# Designing a minibinder for the head-to-tail stopper

A tyrosine near the beginning of the head-to-tail stopper's chain offers a binder two handles: an aromatic ring to lean on and a hydroxyl for hydrogen bonding. Nearby, a strand of this target pairs, backbone to backbone, with the third strand of a 92-residue minibinder.

Target sequence: MALLTYFEVTGSLLAIVSDASSDEDGQPQEQPISSTVTFTPSVKEVRAEGKIIRLQPICARTVETGELVNIDDTTVELLADTFGVGLTYRVDFSDVTYDKMRNQRVEPFRFAAPTDATPVDIATVERVEL

Starting binder: PSDAEVVSWAVEDAIRERAKYYIYRDGDRYPLRLDWYNKRGNSVVEFFPAVSRRGARRLKRRLRREAPYLFVEEIDGEDDPDALERMYEQNR

Computed backbone of the complex, before any changes:
């Protein structure tokens, strides 16, 4: 029996857009930031070990603190590259609102899927070429 | 593998993944196919080695007893000539 392996995707959109300029007042920061975040796999299908796995883009969102969640507020999980096909994910940000300003832009990037269930933090993950 | 082993693997996977079962008839052999979809955005089709007619009846009986909520459909292989690329090249 071969199980599919998934990895958790976490991270903060605020950490991505902020250059860590701290609030000079030392107040807890709750700068409103939100986005739709789309994870697009580099392949539409993986065939391995008696399975046909069909992949599709996964649409997630950030809460107002910038943390990544599914629409139902659960942890985002993506298929790991346990079959060694070179699976990567493109991360796109749309409908970005930062500090109540709409239409902010966050540059897309790509990362290699882990080969096991090692979690990925979108703010720190090693980026690979688009 | 024996019919009993295949049936056991198929039932175990079906319950774990809440899969839909498709039991094909291909002459005197019954290839098995599972489909599942999860909230992680994947849809999966899994194939098992074919079983005998007795094995297929055992599978159906076990599913009705242990997981009556699962969808099970029987498909005559004569009506599906391309069946998922010959059942993914006979279970590669």
């Amino acid at each position: 029996m071969a199980l599919l392996t998934y990895f958790e995707v976490t991270g903060s959109l605020l950490a991505i857009v902020s250059d860590a300029s701290s609030d000079e007042d030392g107040q807890p920061q709750e700068q409103p930031i939100s986005s739709t975040v789309t994870f697009t796999p580099s392949v539409k299908e993986v065939r391995a070990e008696g399975k046909i796995i069909r992949l599709q883009p996964i649409c997630a969102r950030t809460v107002e603190t910038g943390e990544l969640v599914n629409i139902d507020d659960t942890t985002v999980e993506l298929l790991a590259d346990t079959f060694g096909v070179g699976l990567t994910y493109r991360v796109d940000f749309s409908d970005v609102t930062y500090d109540k300003m709409r239409n902010q832009r966050v540059e897309p990037f790509r990362f290699a899927a882990p080969t096991d269930a090692t979690p990925v933090d979108i703010a720190t993950v090693e980026r690979v070429e688009l | 593998p024996s019919d009993a082993e295949v049936v056991s693997w198929a039932v175990e996977d079906a319950i774990r993944e809440r899969a839909k079962y498709y039991i094909y008839r291909d002459g005197d052999r019954y290839p098995l196919r599972l489909d599942w979809y999860n909230k992680r955005g994947n849809s999966v089709v899994e194939f098992f080695p074919a079983v005998s007619r007795r094995g297929a009846r055992r599978l159906k009986r076990r599913l009705r007893r242990e997981a009556p909520y699962l969808f099970v459909e029987e498909i005559d292989g004569e009506d599906d000539p391309d069946a998922l690329e010959r059942m993914y090249e006979q279970n590669r």

All structures and binding effects here are computed, and only experiments could confirm them. Each mutant is made from the incumbent, the best binder so far.

## Mutant 1

Problem: With glutamine in place of Arg40 and serine in place of Gly41, would the binder hold the target less well?

Solution: Yes, far less well, by prediction. The binder's loop residue Arg40 lies against target Tyr6 and forms a salt bridge with target Glu77, while the Gly41 backbone hydrogen-bonds to target Gln56. The mutant cannot be placed reliably, and neither mutation can be blamed alone.

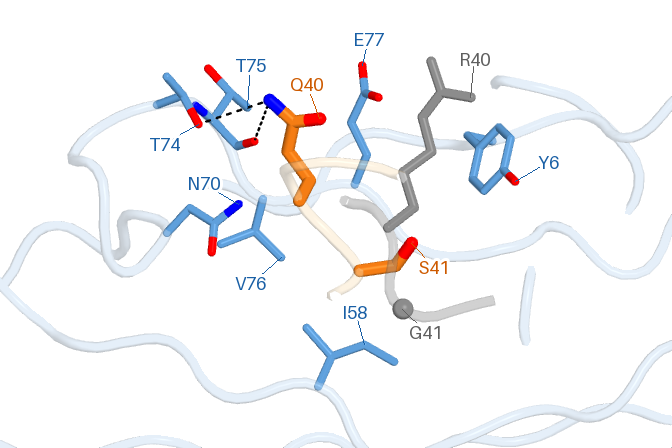
Glutamine and serine in place of Arg40 and Gly41, with old side chains gray, new ones orange, and target residues, including Tyr6 and Glu77, blue. Throughout, dashed lines are the polar contacts of just the one model drawn; the description keeps to bonds found in a majority of the models.

## Mutant 2

Problem: Would you expect tryptophan in place of Arg40 to help the binder engage?

Solution: No, it is expected to hinder engagement. Tryptophan offers a broad ring but no charge to pair with target Glu77, which may be why no convincing complex emerges.

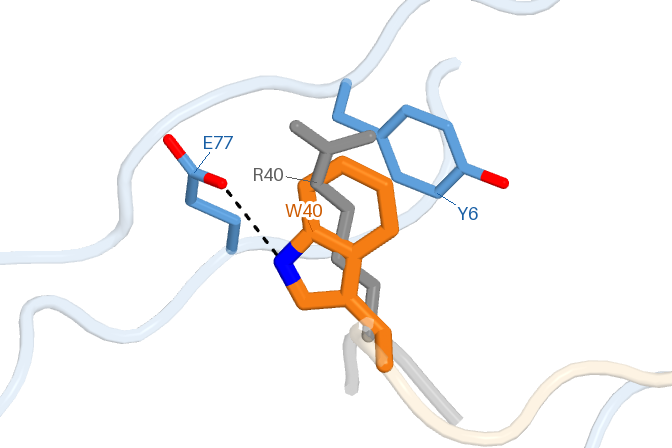
Tryptophan in place of Arg40, beside target Tyr6 and Glu77.

## Mutant 3

Problem: Before tyrosine in place of Glu46 goes on an order sheet, does it hurt binding?

Solution: Yes, predicted binding suffers. Glu46, on the binder's third strand, rests against target Lys51 and pairs with its charge. Neutral tyrosine cannot keep that salt bridge, and its own contacts are uncertain.

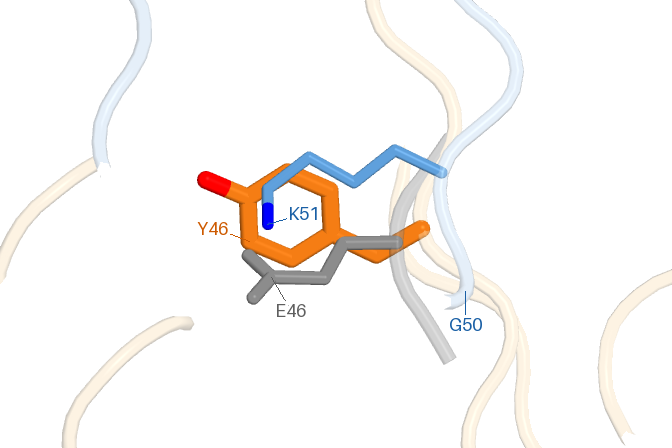
Tyrosine in place of Glu46, near target Gly50 and Lys51.

## Mutant 4

Problem: Is the binder worse than the incumbent with phenylalanine in place of Arg40?

Solution: Yes, it is predicted to bind far worse. Like tryptophan, phenylalanine gives up the salt bridge to target Glu77 and yields no dependable complex. Rigid rings may fit this loop position poorly.

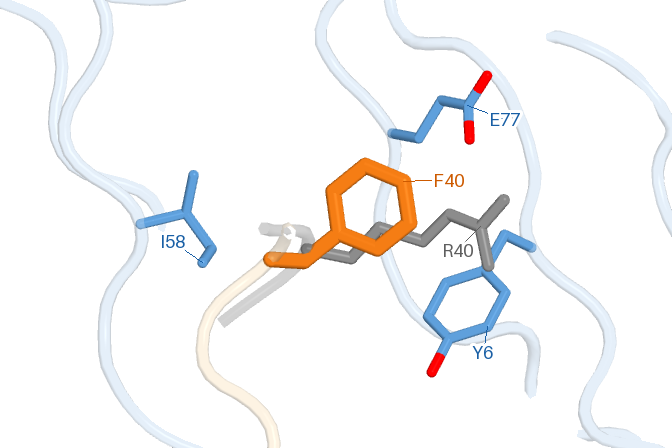
Phenylalanine in place of Arg40, with target Tyr6, Ile58 and Glu77.

## Mutant 5

Problem: Does serine in place of Asn42 reduce affinity?

Solution: Yes, computed affinity falls. Asn42, on the binder's third strand, hydrogen-bonds to target Tyr6 and nestles against it and target Ile53. Serine may be too short to do the same, though its placement is unresolved.

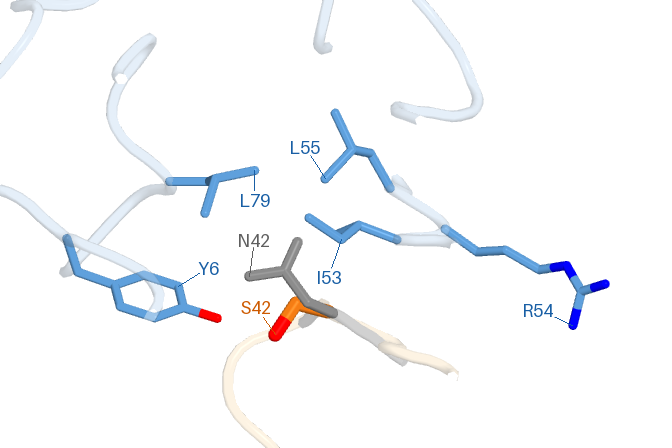
Serine in place of Asn42, overlaid on the incumbent's pose near target Tyr6 and Ile53.

## Mutant 6

Problem: With histidine in place of Asn38 and arginine in place of Gly41, is the effect on affinity positive, negative or null?

Solution: Negative, by prediction. Asn38, on the binder's second strand, hydrogen-bonds to target Tyr6. Histidine could upset that bond, or arginine could strain the backbone near target Gln56. Without a trustworthy structure or separate mutants, the cause stays open.

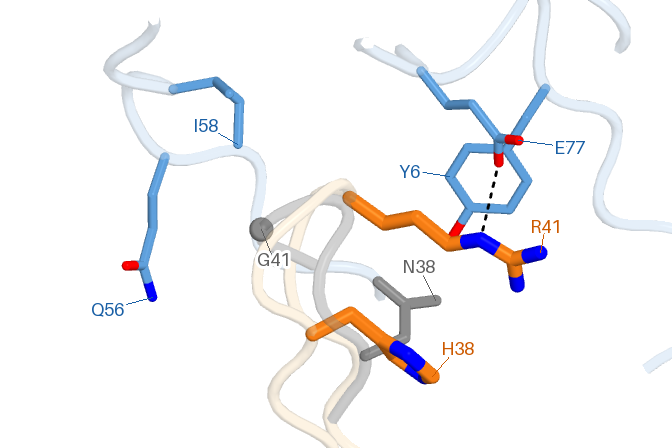
Histidine and arginine in place of Asn38 and Gly41, near target Tyr6 and Gln56.

## Mutant 7

Problem: Would leucine in place of Tyr88 leave the mutant binding less well than the incumbent?

Solution: No, it is predicted to bind about as well. Neither side chain, on the binder's third helix, keeps steady contact with the target. Binder Glu89 gains a salt bridge to target Arg47 without evident benefit, and the mutation is not kept.

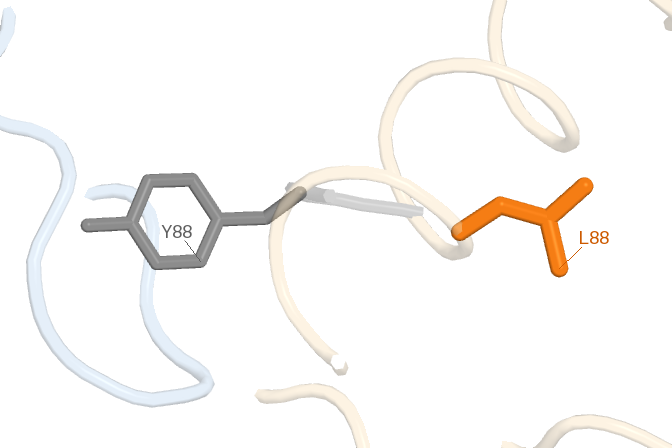
Leucine in place of Tyr88, with the incumbent overlaid on the new pose and no target residue close enough to draw.

## Mutant 8

Problem: Should phenylalanine in place of Asp13 help the binder engage?

Solution: No, it is expected to hinder engagement severely. Asp13, on the binder's first helix, only grazes target Met1, and the mutant has no reliable placement. So faint a contact does not explain the loss.

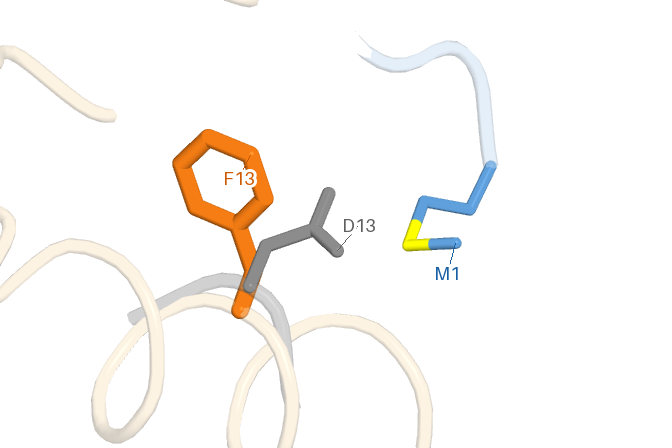
Phenylalanine in place of Asp13, overlaid on the incumbent's pose near target Met1.

## Mutant 9

Problem: Suppose an order specifies proline in place of Arg16 and isoleucine in place of Asn91. Does binding suffer?

Solution: Yes, predicted binding suffers greatly. These helical binder residues merely brush target Leu3 and Gly50, respectively. Proline may disrupt the first helix, but the complex is uncertain and the two effects cannot be separated.

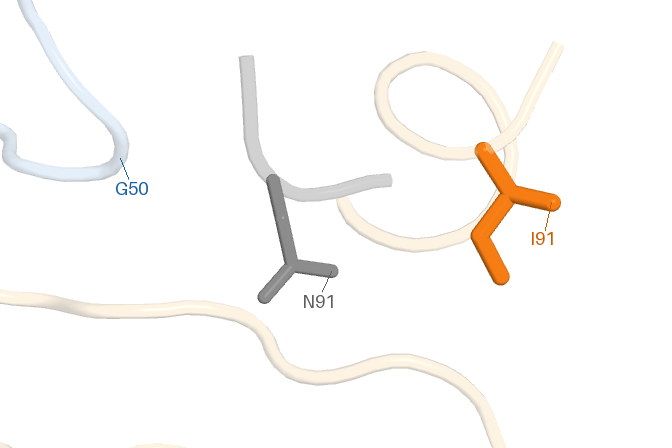
Isoleucine in place of Asn91, overlaid on the incumbent's pose near target Gly50.

## Mutant 10

Problem: Does tryptophan in place of Glu46 make a worse binder?

Solution: Yes, a far worse one, as modelled. No credible complex results. Both aromatic replacements remove the charge facing target Lys51, suggesting that this salt bridge matters.

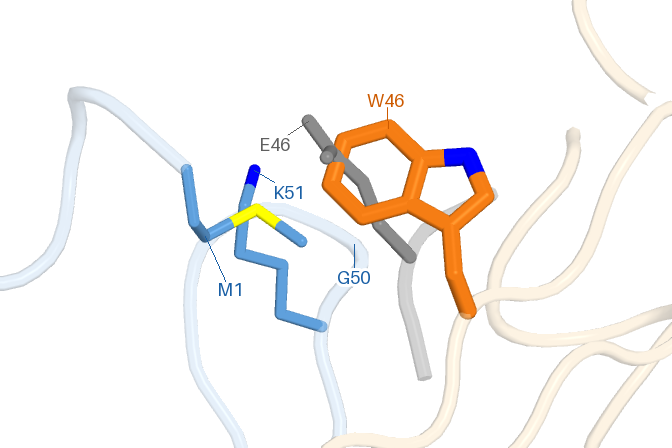
Tryptophan in place of Glu46, with target Met1, Gly50 and Lys51.

## Mutant 11

Problem: Does tyrosine in place of Asn42 lower affinity?

Solution: Yes, computed affinity drops sharply. The new contacts cannot be assigned, but a ring may crowd the space asparagine occupies beside target Tyr6. Since smaller serine also loses, the position seems to need a particular fit.

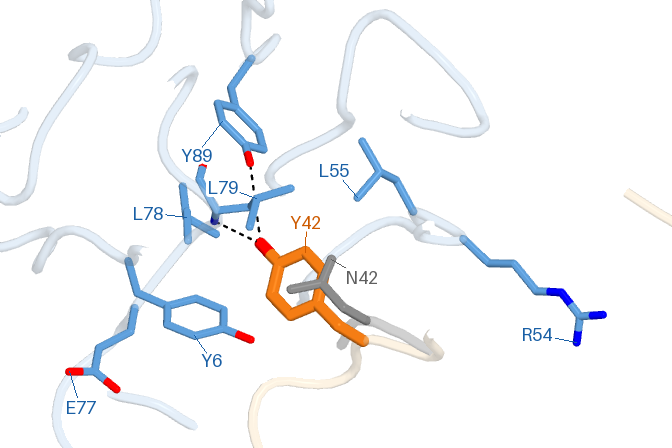
Tyrosine in place of Asn42, with target residues including Tyr6, Leu55 and Leu79.

## Mutant 12

Problem: Is the effect of glutamate in place of Val45 positive, negative or null?

Solution: Positive for predicted affinity. This third-strand position keeps its backbone hydrogen bond with target Ile52, and glutamate adds a salt bridge to target Arg54, the likely source of the gain. This mutant becomes the incumbent.

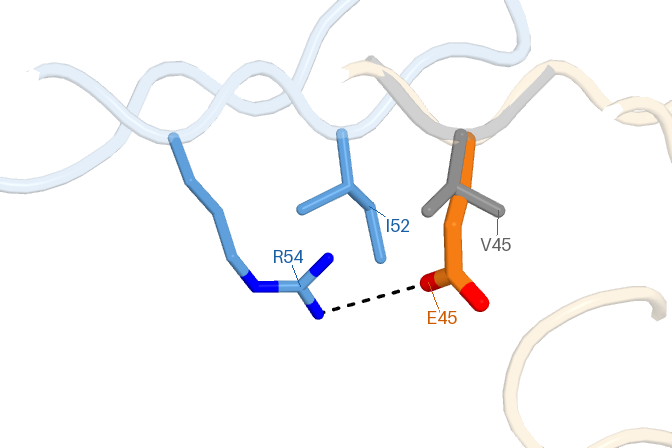
Glutamate in place of Val45, beside target Ile52 and Arg54.

## Mutant 13

Problem: With glycine in place of Glu45, would the mutant bind less well?

Solution: Yes, far less well, by prediction. Glycine cannot bridge to target Arg54, and its flexibility may loosen the strand pairing at target Ile52. No clear binding arrangement emerges.

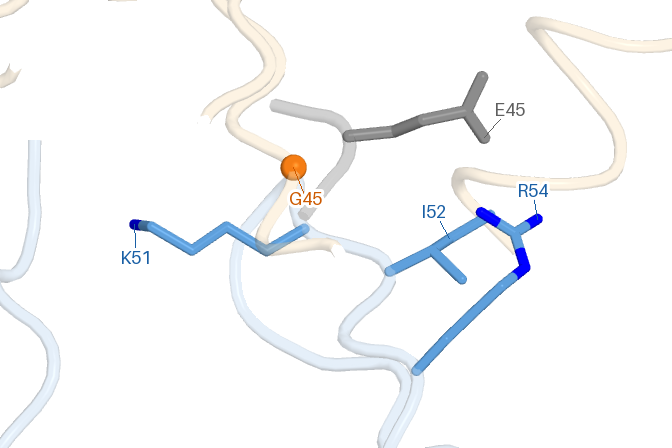
Glycine in place of Glu45, overlaid on the incumbent's pose near target Lys51, Ile52 and Arg54.

## Mutant 14

Problem: Would you expect leucine in place of Arg40, with methionine in place of Glu45, to help engagement?

Solution: Yes, the pair is predicted to help greatly. Binder Leu40 still touches target Tyr6 and Glu77 and also reaches target Leu78 and Leu79. Binder Met45 keeps the backbone bond to target Ile52 and adds packing against it.

Both positions lose their salt bridges, but binder Lys39 now pairs with target Glu77 and leans on target Tyr6, while binder Asn42 hydrogen-bonds to the backbone of target Arg54. Nonpolar packing and these new bonds plausibly outweigh the losses, though neither mutation earns the credit alone. Both carry forward in the new incumbent.

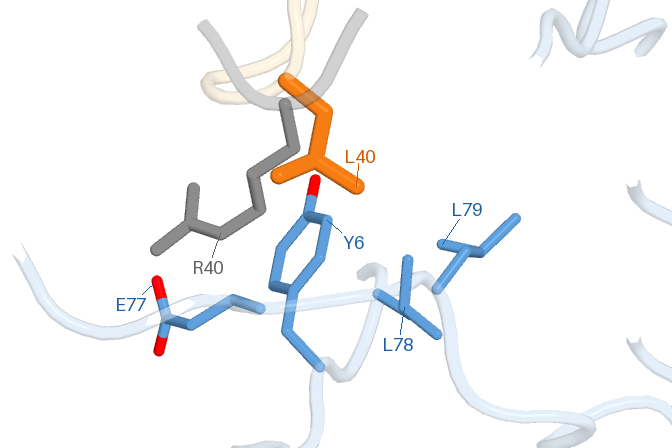
Leucine in place of Arg40, among target Tyr6, Glu77, Leu78 and Leu79.

## Mutant 15

Problem: Before anyone orders asparagine in place of Leu40, does it hurt binding?

Solution: Yes, modelled binding suffers badly. Asparagine touches target Ile58 and hydrogen-bonds to the backbone of target Glu77, but gives up leucine's packing. Binder Lys39 gains packing against that glutamate, while binder Asn42 loses its bond to target Arg54. The patch around target Leu78 and Leu79 appears to prefer an aliphatic partner.

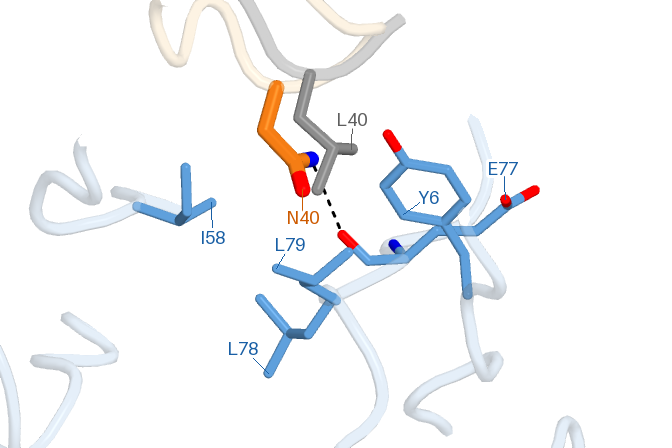
Asparagine in place of Leu40, with target Tyr6, Ile58, Glu77, Leu78 and Leu79.

## Mutant 16

Problem: Is the binder worse with lysine in place of Arg16?

Solution: Yes, it is predicted to bind much worse. In this incumbent, Arg16 rests on target Leu3. Lysine makes no lasting contact, although binder Asn42 picks up one with target Ile53. Charge is conserved, so arginine's reach or flat guanidinium group may be what counts.

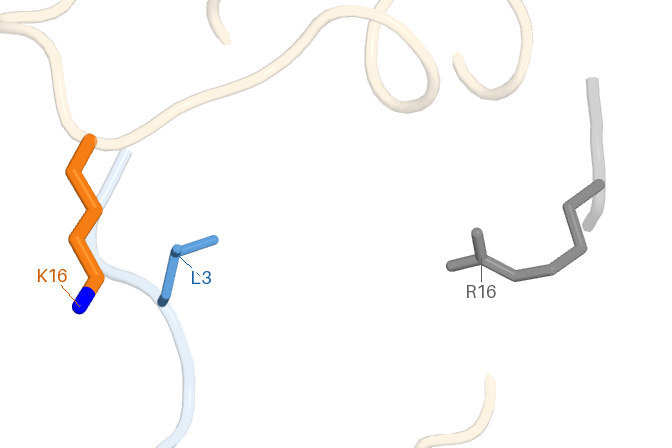
Lysine in place of Arg16 near target Leu3, with the incumbent overlaid on the new pose.

## Mutant 17

Problem: Does leucine in place of Phe47 reduce affinity?

Solution: Yes, computed affinity falls steeply. This third-strand position retains its backbone bond with target Gly50, but the packing against target Ile52 disappears and the binder shifts. The ring probably helps seat the strand.

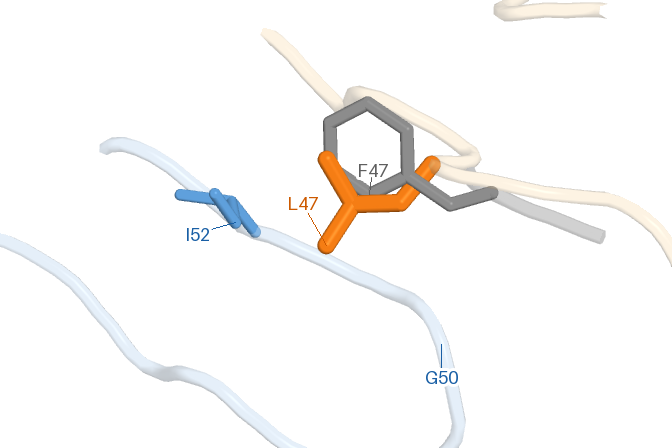
Leucine in place of Phe47, beside target Gly50 and Ile52.

## Mutant 18

Problem: Is glutamate in place of Val44 positive, negative or null for affinity?

Solution: Strongly negative, as computed. Binder Val44 lies against target Lys51 and Ile53. Glutamate might seem a match for the lysine, but it probably brings charge against the isoleucine, and it favors strands less than valine does. Its actual placement is uncertain.

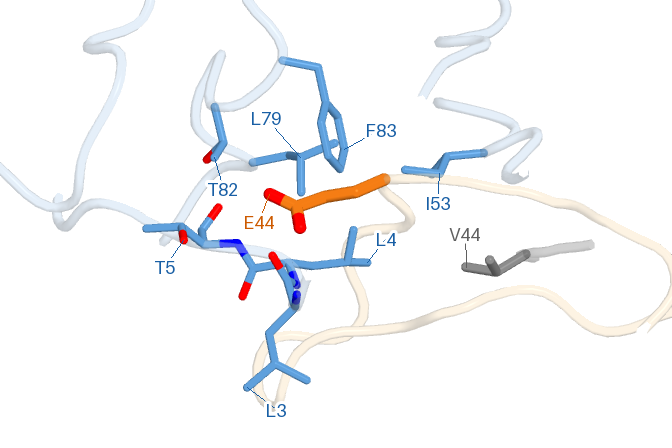
Glutamate in place of Val44, overlaid on the incumbent's pose near target residues including Leu4 and Ile53.

## Mutant 19

Problem: Would arginine in place of Asn42 leave the binder holding the target less well?

Solution: Yes, far less well, by prediction. Binder Asn42 now bonds to the backbone of target Arg54 and touches target Leu55. Arginine yields no reliable complex and is probably too long for this niche.

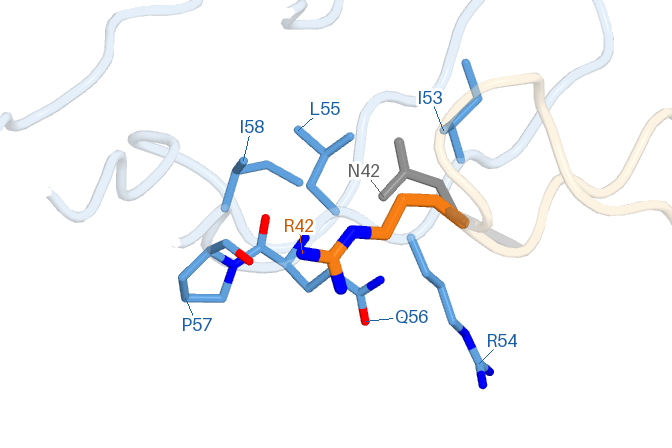
Arginine in place of Asn42, overlaid on the incumbent's pose along target Ile53 through Ile58.

## What the target wants

The best design overall is mutant 14, with leucine in place of Arg40 and methionine in place of the original Val45. It is predicted to bind far better than the start, through a confidently modelled interface.

Final binder: PSDAEVVSWAVEDAIRERAKYYIYRDGDRYPLRLDWYNKLGNSVMEFFPAVSRRGARRLKRRLRREAPYLFVEEIDGEDDPDALERMYEQNR

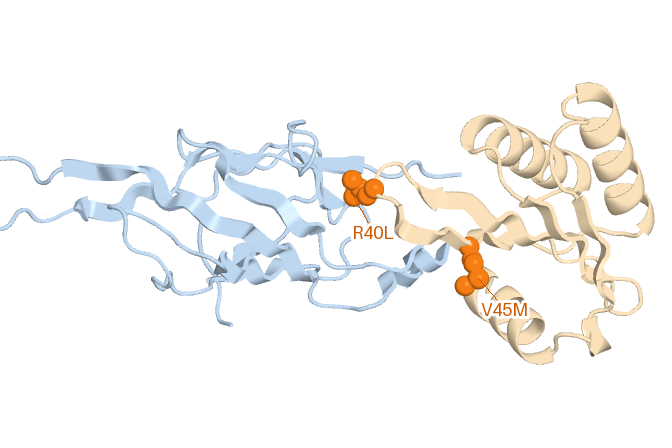
The final complex, with the target pale blue, the binder pale orange, and binder Leu40 and Met45 as orange spheres.

The predictions favor a paired strand, with the backbones of binder Ser43, Met45 and Phe47 bonded to target Arg54, Ile52 and Gly50, respectively. Along the binder's strand, they favor a compact amide at 42, valine at 44 against target Ile53, and an acid at 46 facing target Lys51. Methionine at 45 and an aromatic ring at 47 cover target Ile52.

Around target Tyr6, they favor binder Asn38 for hydrogen bonding, Lys39 to pair with target Glu77, and leucine at 40 to reach target Leu78 and Leu79. On the binder's first helix, arginine at 16 is preferred to lysine against target Leu3.

The binder changes they argue against are aromatics at 40 or 46, asparagine at 40, shrinking or enlarging Asn42, glutamate at 44, glycine at 45, leucine at 47 and phenylalanine at 13.